Single and Paired Changes in an Antibody Fv Against a PepSY Domain-Containing Protein

The target was a PepSY domain-containing protein from Alphaproteobacteria.

Target sequence: MRNVLIAAAALGLLATPTMVQAQDPVTEEQAISIAERHGMVRLKDVDREDYGWEVEGWTADGREIEVEINHDGTVREIDIDDD

Starting heavy chain (HC) and light chain (LC) variable domains, each numbered sequentially: VH: EVQLVESGGGLVQPGGSLRLSCAASGFTFHYDTTHWVRQAPGKGLEWVASILHLSGNAYYADSVKGRFTISADTSKNTAYLQMNSLRAEDTAVYYCARPGDPYTGPGGLLPYWGQGTLVTVSS VL: DIQMTQSPSSLSASVGDRVTITCRASQSIDDNLAWYQQKPGKAPKLLIYSADNLQSGVPSRFSGSRSGTDFTLTISSLQPEDFATYYCQQYFSLPYTFGQGTKVEIK

Structure prediction before any mutation:
């Protein structure tokens, strides 16, 4: 259902346990940003998948890149074509 | 009604600094990139810098790397080019340009351009 | 870096002429080639993308073609508004690079 993420008090003044709130699934924009951090400089396509997102594009040196991103934002797979 | 408007150009001495702005309207800013392209008087076009709006990743031509910084402010729908340690060879009209919709074309293609702003670096 | 060699650097032509401008990439860029038109005091205007695709609103007298790393812009019947400078641009890899330009002048 819903995971709980509670930011701990920033000042460290409380010893209370922090309840972890579930993050909402990664949005399309967040998936694109993740792919950019892994070397994509030009977006080709973004597809929603059962596991999360498949982002396709190109690297700075013109190679095709595909980044598969889980709903929790972790990278499932990165494929960069050498051809 | 997509529009890009540059500002901030002017006359500056070598070693000086300027900040250029590129104000955009009518764009969906969250998928886009901004590019700066310059043109020295009577010369051709030279790509200068690019920023990916979502990640903030920036890329620079070797001729300006370390001296220029590109940035974007999504709340103002505006990109900036901070130019430091200016040299005479930086004299040019500076254009901002954007590819628009990434799903219909590659991000380095430039269908949208501003009017340009002139930077003159002279003693 | 990918160099774009454009020719001729200038040409003179009359209204109604067929004009051909060529651009050669120093290495493969697939079809990641654009053509722009620029008039004095104005920003460049995109004409052709992906080597041979006409941008929306561009007259059909403009066309592009590719043979390997050689690219051609053709204006089938030159009009008075076509006197301008034309640039090719590769957008395959950073740094994105332009040809040096071809100035089309009235004769």
């Amino acid at each position: 259902m819903r995971n709980v993420l509670i930011a701990a008090a920033a000042l460290g003044l409380l010893a209370t346990p922090t309840m972890v709130q579930a993050q909402d699934p990664v949005t399309e924009e967040q998936a694109i940003s993740i792919a950019e951090r892994h070397g994509m400089v030009r977006l080709k396509d973004v597809d929603r998948e059962d596991y999360g997102w498949e982002v396709e594009g190109w690297t700075a040196d013109g190679r095709e890149i595909e980044v598969e991103i889980n709903h929790d934002g972790t990278v499932r797979e990165i494929d960069i074509d050498d051809d | 009604e997509v529009q890009l408007v540059e500002s901030g150009g002017g006359l500056v001495q070598p070693g000086g600094s300027l900040r250029l702005s590129c104000a955009a309207s009518g764009f969906t800013f969250h998928y886009d990139t901004t590019h700066w392209v310059r043109q020295a008087p009577g010369k051709g076009l030279e790509w200068v810098a690019s920023i990916l709006h979502l990640s903030g990743n920036a890329y620079y031509a070797d001729s300006v790397k370390g001296r220029f910084t590109i940035s974007a402010d999504t709340s103002k729908n505006t990109a900036y080019l901070q130019m430091n340690s200016l040299r005479a060879e930086d004299t040019a009209v500076y254009y901002c340009a954007r590819p628009g919709d990434p799903y219909t074309g590659p991000g380095g293609l430039l269908p949208y351009w501003g009017q340009g702003t002139l930077v003159t670096v002279s003693s | 870096d990918i160099q774009m060699t454009q020719s001729p650097s200038s040409l003179s032509a009359s209204v109604g002429d067929r004009v051909t401008i060529t651009c050669r990439a120093s290495q493969s860029i697939d079809d990641n080639l654009a053509w722009y038109q620029q008039k004095p005091g104005k920003a460049p205007k995109l004409l052709i993308y992906s080597a041979d695709n006409l941008q929306s609103g561009v007259p059909s007298r403009f066309s592009g073609s590719r043979s390997g790393t050689d690219f051609t812009l053709t204006i089938s019947s030159l009009q008075p508004e076509d006197f301008a400078t034309y640039y090719c641009q590769q957008y395959f890899s950073l740094p994105y690079t332009f040809g040096q330009g071809t100035k089309v002048e009235i004769k």

All structures were computer models of the binder with its target, and all binding outcomes were predicted from them rather than measured.

The first mutant carried LC S93T, in CDR-L3, where the serine rested against D61 in a loop of the target. With this change, the predicted association seemed to deteriorate relative to the reference, the best design so far, which at this point was the starting Fv. The mutant could not be placed reliably on the target. Threonine keeps the hydroxyl but adds a branching methyl group, which may have been hard to fit beside the loop.

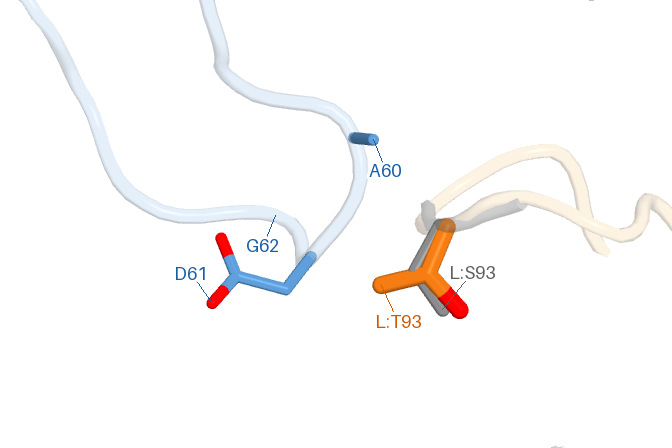
LC S93T beside target A60, D61 and G62, with the old side chain in gray, the new one in orange and the target residues in blue. In every panel, a dashed line is a polar contact in that particular model; only those that persist from model to model count as bonds in the text.

HC Y59T replaced a CDR-H2 tyrosine that lay against V41, on a strand of the target. Set against the reference, this mutant was predicted to be far inferior in binding, and its position on the target was uncertain. Threonine is much shorter than tyrosine and probably could not provide the nonpolar cover that the ring had given the valine.

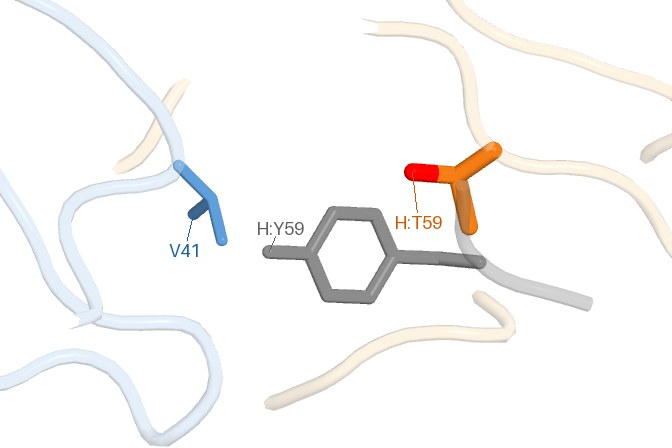
HC Y59T with target V41.

The next mutant combined HC L52Y with LC S93A. The leucine, in CDR-H2, touched target E36 and V41, and the serine touched target D61. Together the changes greatly weakened predicted affinity, leaving no dependable model of the complex. A tyrosine may have been too bulky for the space between the target's helix and strand, or the serine hydroxyl may have been missed. The two effects could not be separated.

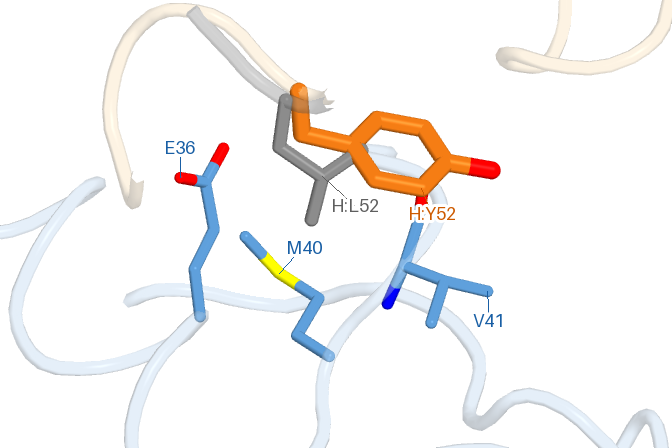
HC L52Y, laid onto the reference pose, with target E36, M40 and V41.

HC S55Q altered a CDR-H2 serine that sat against E36 on the target helix and hydrogen-bonded to it through both backbone and side chain. Introducing glutamine sharply decreased predicted affinity, and no clear binding arrangement emerged. Glutamine can also donate hydrogen bonds, but its amide lies farther from the backbone. The likely requirement was a short donor that let the loop approach the glutamate closely.

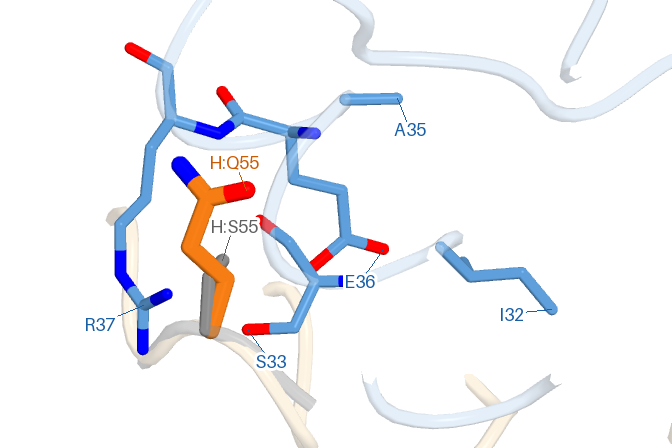
HC S55Q, laid onto the reference pose, with target I32, S33, A35, E36 and R37.

HC L52N and HC S55R were then made together, replacing the leucine that touched target E36 and V41 and the serine that bonded to E36. This mutant was expected to bind far less avidly than the reference, and its docking was unresolved. Arginine might seem a natural partner for glutamate, but like glutamine it was probably too long for this site. Asparagine also removed nonpolar surface beside V41, so neither change could be blamed alone.

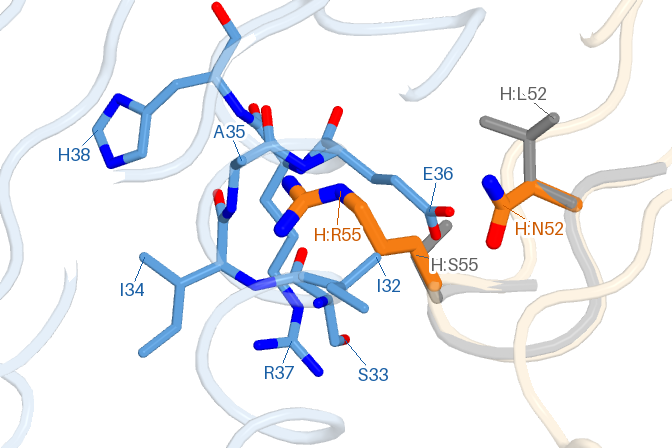
HC S55R and HC L52N, laid onto the reference pose, with the target stretch from I32 to H38.

HC G107D added a side chain to a CDR-H3 glycine that only grazed target R42. The prediction was for a much poorer binder than the reference. No trustworthy pose was obtained, so there was no evidence of a salt bridge to the arginine. Glycine permits tight approaches and backbone angles that other residues resist, and losing these may have outweighed any attraction between the charges.

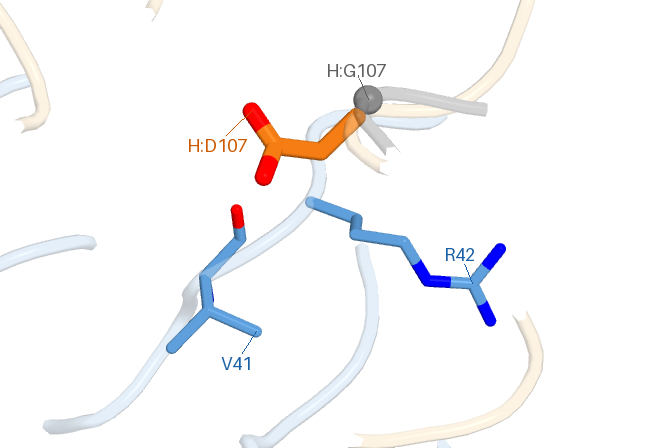
HC G107D with target V41 and R42.

LC L94D changed a CDR-L3 leucine that contacted target V41 and A60 and formed a main-chain hydrogen bond with A60. With aspartate here, the modelled association seemed to deteriorate severely, and the Fv found no well-defined seat. Placing a carboxylate against nonpolar side chains costs it water without supplying a partner, and nearby target D61 may have added repulsion.

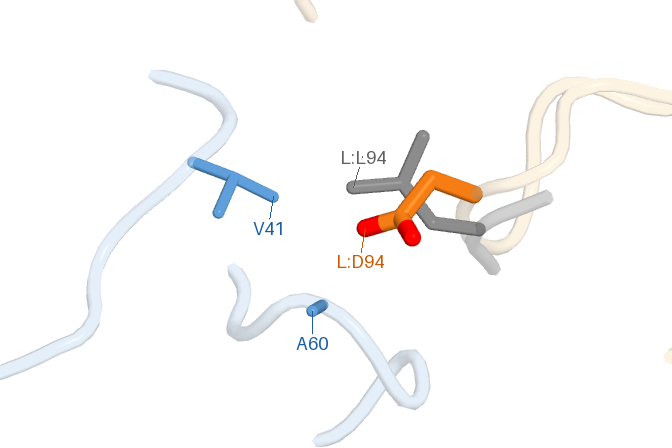
LC L94D, laid onto the reference pose, with target V41 and A60.

LC S93D returned to the serine that touched target D61. Compared with the reference, its predicted binding was far inferior, and the geometry of the complex remained in doubt. Repulsion between neighbouring aspartates was a plausible cause. Since uncharged threonine had also fared worse, though by less, the position appeared sensitive to shape as well as charge.

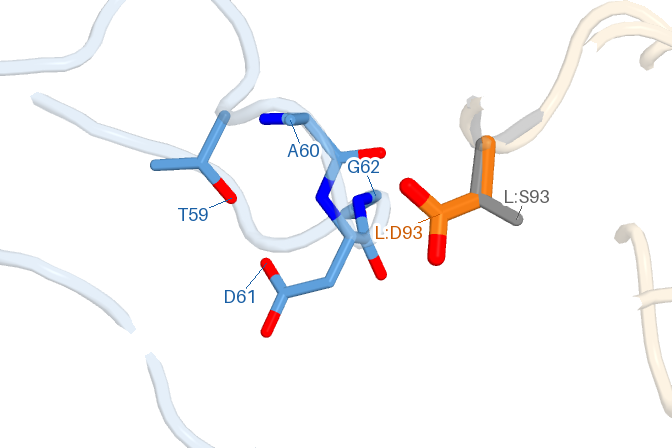
LC S93D, laid onto the reference pose, with target T59, A60, D61 and G62.

HC Y31H replaced a CDR-H1 tyrosine that hydrogen-bonded to target E28 and leaned on I32. The change improved predicted affinity, and this mutant became the reference. In place of the tyrosine's contacts, the histidine lay against target E29 and hydrogen-bonded to it. Its smaller ring, which still offers a donor, may have fitted the acidic end of the helix more comfortably.

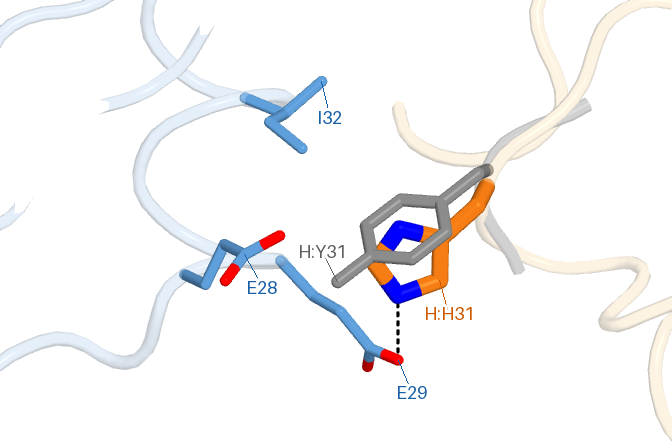
HC Y31H with target E28, E29 and I32.

HC Y103K was made on this new background, at a CDR-H3 tyrosine that hydrogen-bonded to target E28 and touched V46. Introducing lysine increased predicted affinity, and the change was carried forward with HC Y31H. The lysine formed a salt bridge with E28 while giving up the V46 contact, and HC H31 now also reached target L43. A flexible, positively charged side chain probably suited this acidic patch better than a neutral ring.

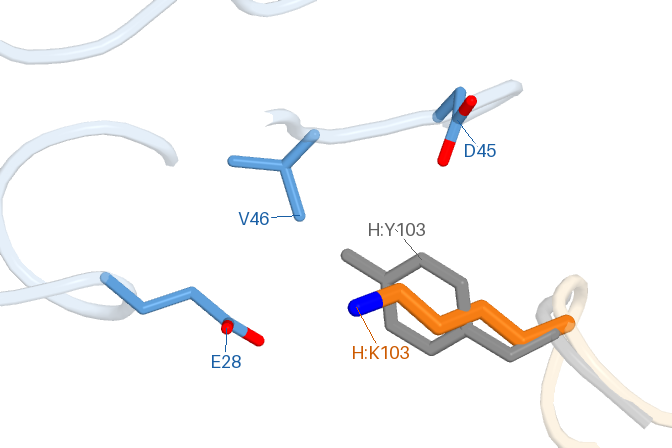
HC Y103K with target E28, D45 and V46.

The next mutant paired HC L54F with HC G108S. The CDR-H2 leucine nestled against target E29, I32 and S33, with a backbone hydrogen bond to S33, while the CDR-H3 glycine just brushed target R42. The mutant was expected to bind much less avidly than the reference. The Fv shifted on the target, and neither new residue kept a stable contact. HC H31 left L43, and HC S55 lost its packing and backbone bond to E36. A phenyl ring too large for the leucine's place on the helix would explain this, although a contribution from the serine could not be excluded.

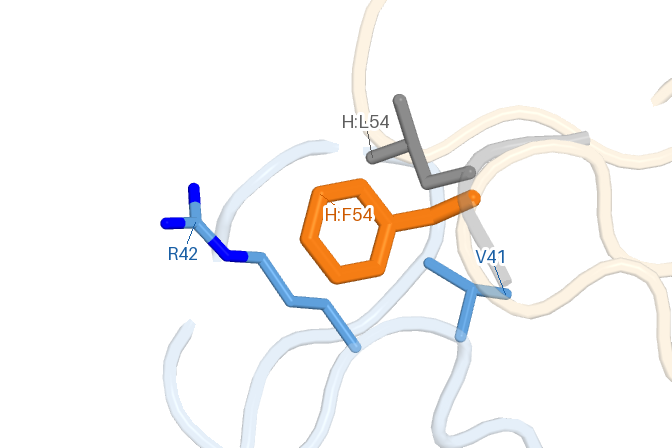
HC L54F, with the old binder laid onto the new pose, and target V41 and R42.

HC N57R changed a CDR-H2 asparagine that hydrogen-bonded to the backbone of target E36. The result was predicted to be a far poorer binder than the reference, with no convincing orientation on the target. A backbone partner has little freedom to move, so the bond probably depended on the short reach of asparagine. Adding positive charge was evidently not sufficient everywhere on this acidic target.

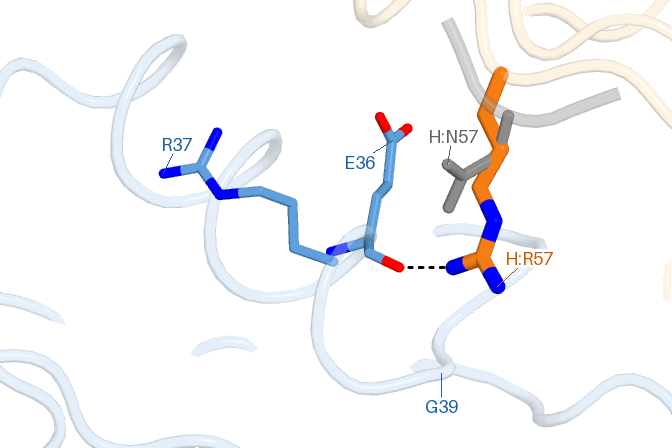
HC N57R with target E36, R37 and G39.

HC D32P, in CDR-H1, and HC P99E, in CDR-H3, were introduced together at positions with no persistent target contact. With this pair, the predicted association seemed to improve, and the mutant became the reference, retaining HC Y31H and HC Y103K. Neither new residue touched the target steadily. Elsewhere, however, HC P106 settled against target W58, and the backbone of HC G107 hydrogen-bonded to R42 and to the backbone of L43. Moving a proline from one loop to the other may have let CDR-H3 lie closer to the strand, but the credit could not be assigned to either change.

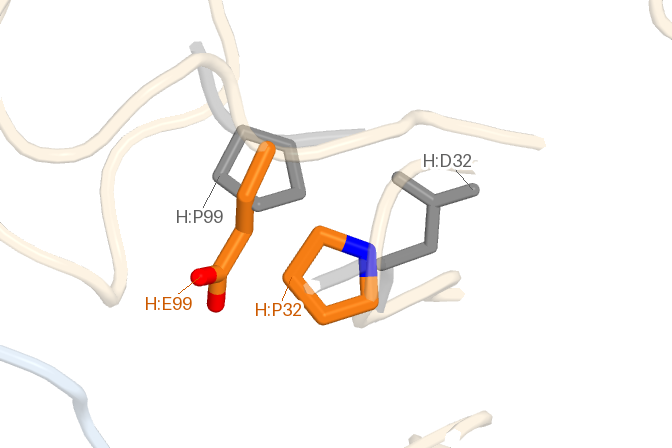
HC D32P and HC P99E, with no target residue near enough to be drawn.

HC H30S, in CDR-H1, was combined with HC T104S, in CDR-H3. The histidine had contacted target E29 in the starting design, but in the current reference neither residue held a lasting contact. The mutant's predicted binding was essentially indistinguishable from that of the reference, and the changes were not kept. HC S30 touched E29, whereas HC S104 stayed clear of the target. Both positions appeared peripheral, and the added contact brought no evident benefit.

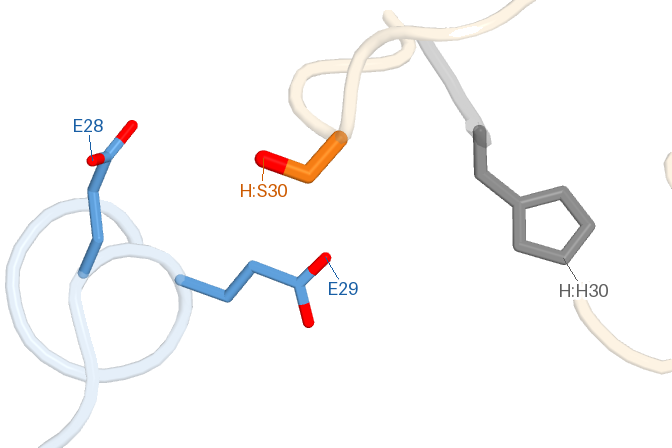
HC H30S, with the old binder laid onto the new pose, and target E28 and E29.

LC N32D altered a CDR-L1 asparagine that hydrogen-bonded to target R42. It left predicted affinity about where it was, and the reference stood. The aspartate, nearly identical in shape, formed a salt bridge with R42. The extra attraction may have been offset by the cost of desolvating a charge or of bringing it toward a generally acidic protein.

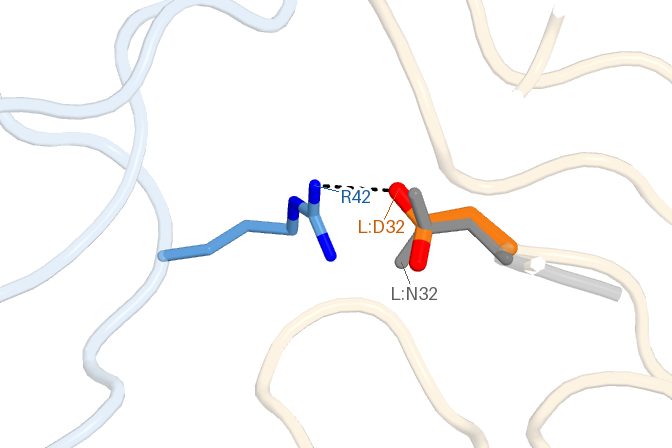
LC N32D with target R42.

HC L109A shortened a CDR-H3 leucine that had no regular contact with the target. Introducing alanine left predicted affinity essentially unchanged, and it was not adopted. The alanine made no steady contact either, but HC P106 lost target W58 and HC G107 lost its bonds to R42 and L43. The leucine may have supported the loop from behind. The contacts did not explain the neutral outcome, which cautioned against treating those same interactions as the whole reason for the earlier gain.

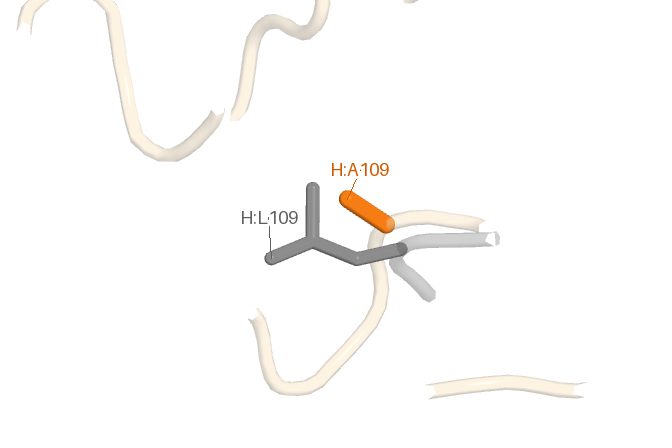
HC L109A, with no target residue near enough to be drawn.

HC P102Y and HC G108Q were made together in CDR-H3, where the proline rested on target L43 and the glycine lightly touched R42. This mutant was expected to bind about as well as the reference and did not replace it. The tyrosine lay along target L43, K44, D45 and V46 and hydrogen-bonded to E28, while the glutamine made no consistent contact. Meanwhile HC G107 lost its bonds to R42 and L43, and LC Y96 no longer lay against R42. Gains and losses may have cancelled. The result also showed that HC position 108 could accept a side chain, at least in this combination.

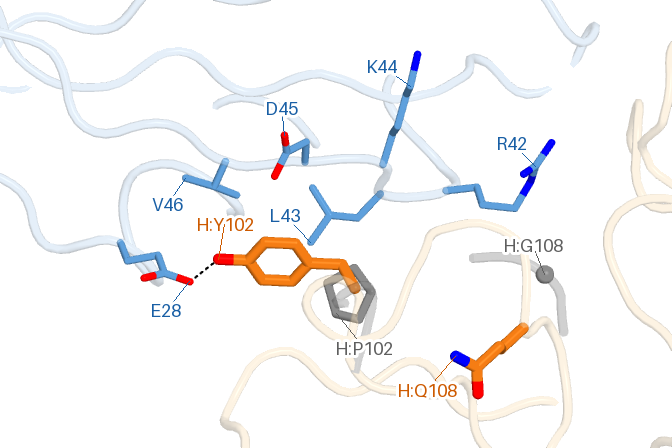
HC P102Y and HC G108Q with target E28 and the stretch from R42 to V46.

The best design overall therefore carried HC Y31H, D32P, P99E and Y103K, with the LC unchanged. It was predicted to bind far better than the starting Fv, and its interface was modelled with confidence.

Final sequences: VH: EVQLVESGGGLVQPGGSLRLSCAASGFTFHHPTTHWVRQAPGKGLEWVASILHLSGNAYYADSVKGRFTISADTSKNTAYLQMNSLRAEDTAVYYCAREGDPKTGPGGLLPYWGQGTLVTVSS VL: DIQMTQSPSSLSASVGDRVTITCRASQSIDDNLAWYQQKPGKAPKLLIYSADNLQSGVPSRFSGSRSGTDFTLTISSLQPEDFATYYCQQYFSLPYTFGQGTKVEIK

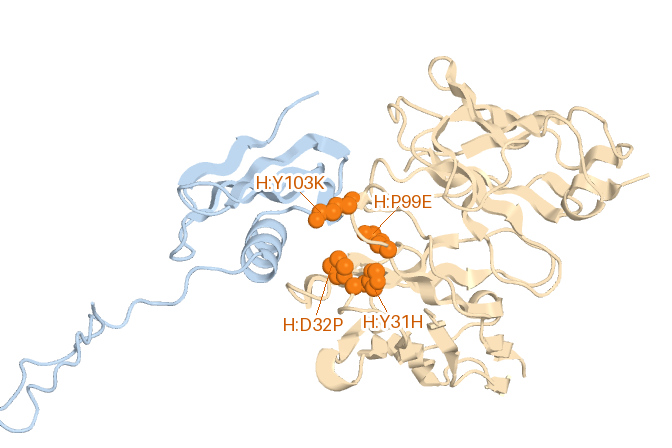
The final complex, with the target in pale blue, the binder in pale orange and the side chains that differ from the start as orange spheres.

Taken together, the predictions favored keeping the close fit of CDR-H2 on the target's helix and neighbouring strand. This meant short polar residues, HC S55 and N57, at E36, and a large aromatic, HC Y59, over V41. It probably also meant leucines at HC 52 and 54, beside E36 and across E29, I32 and S33, although these were only changed in pairs. At the target loop, the predictions favored a small serine at LC 93 beside D61 and a nonpolar LC L94 at A60, with LC F92 lying on G62. Target R42 was held by LC Y91, LC Y96, the backbone of HC G107 and either asparagine or aspartate at LC 32, while HC P102 and P106 covered L43 and W58.

The predicted gains came from around this core. Histidine at HC 31 and lysine at HC 103 were favored over tyrosines near target E28 and E29, although their contacts did not persist as stable features of the final model. The HC P32 and E99 pair appeared to act through loop shape. The changes to avoid were long side chains at HC 55 and 57, a short one at HC 59, branching at LC 93, and aspartate at LC 93, LC 94 or HC 107. Opposite charges and extra contacts were not enough in themselves, and seemed to help only where the existing fit was preserved.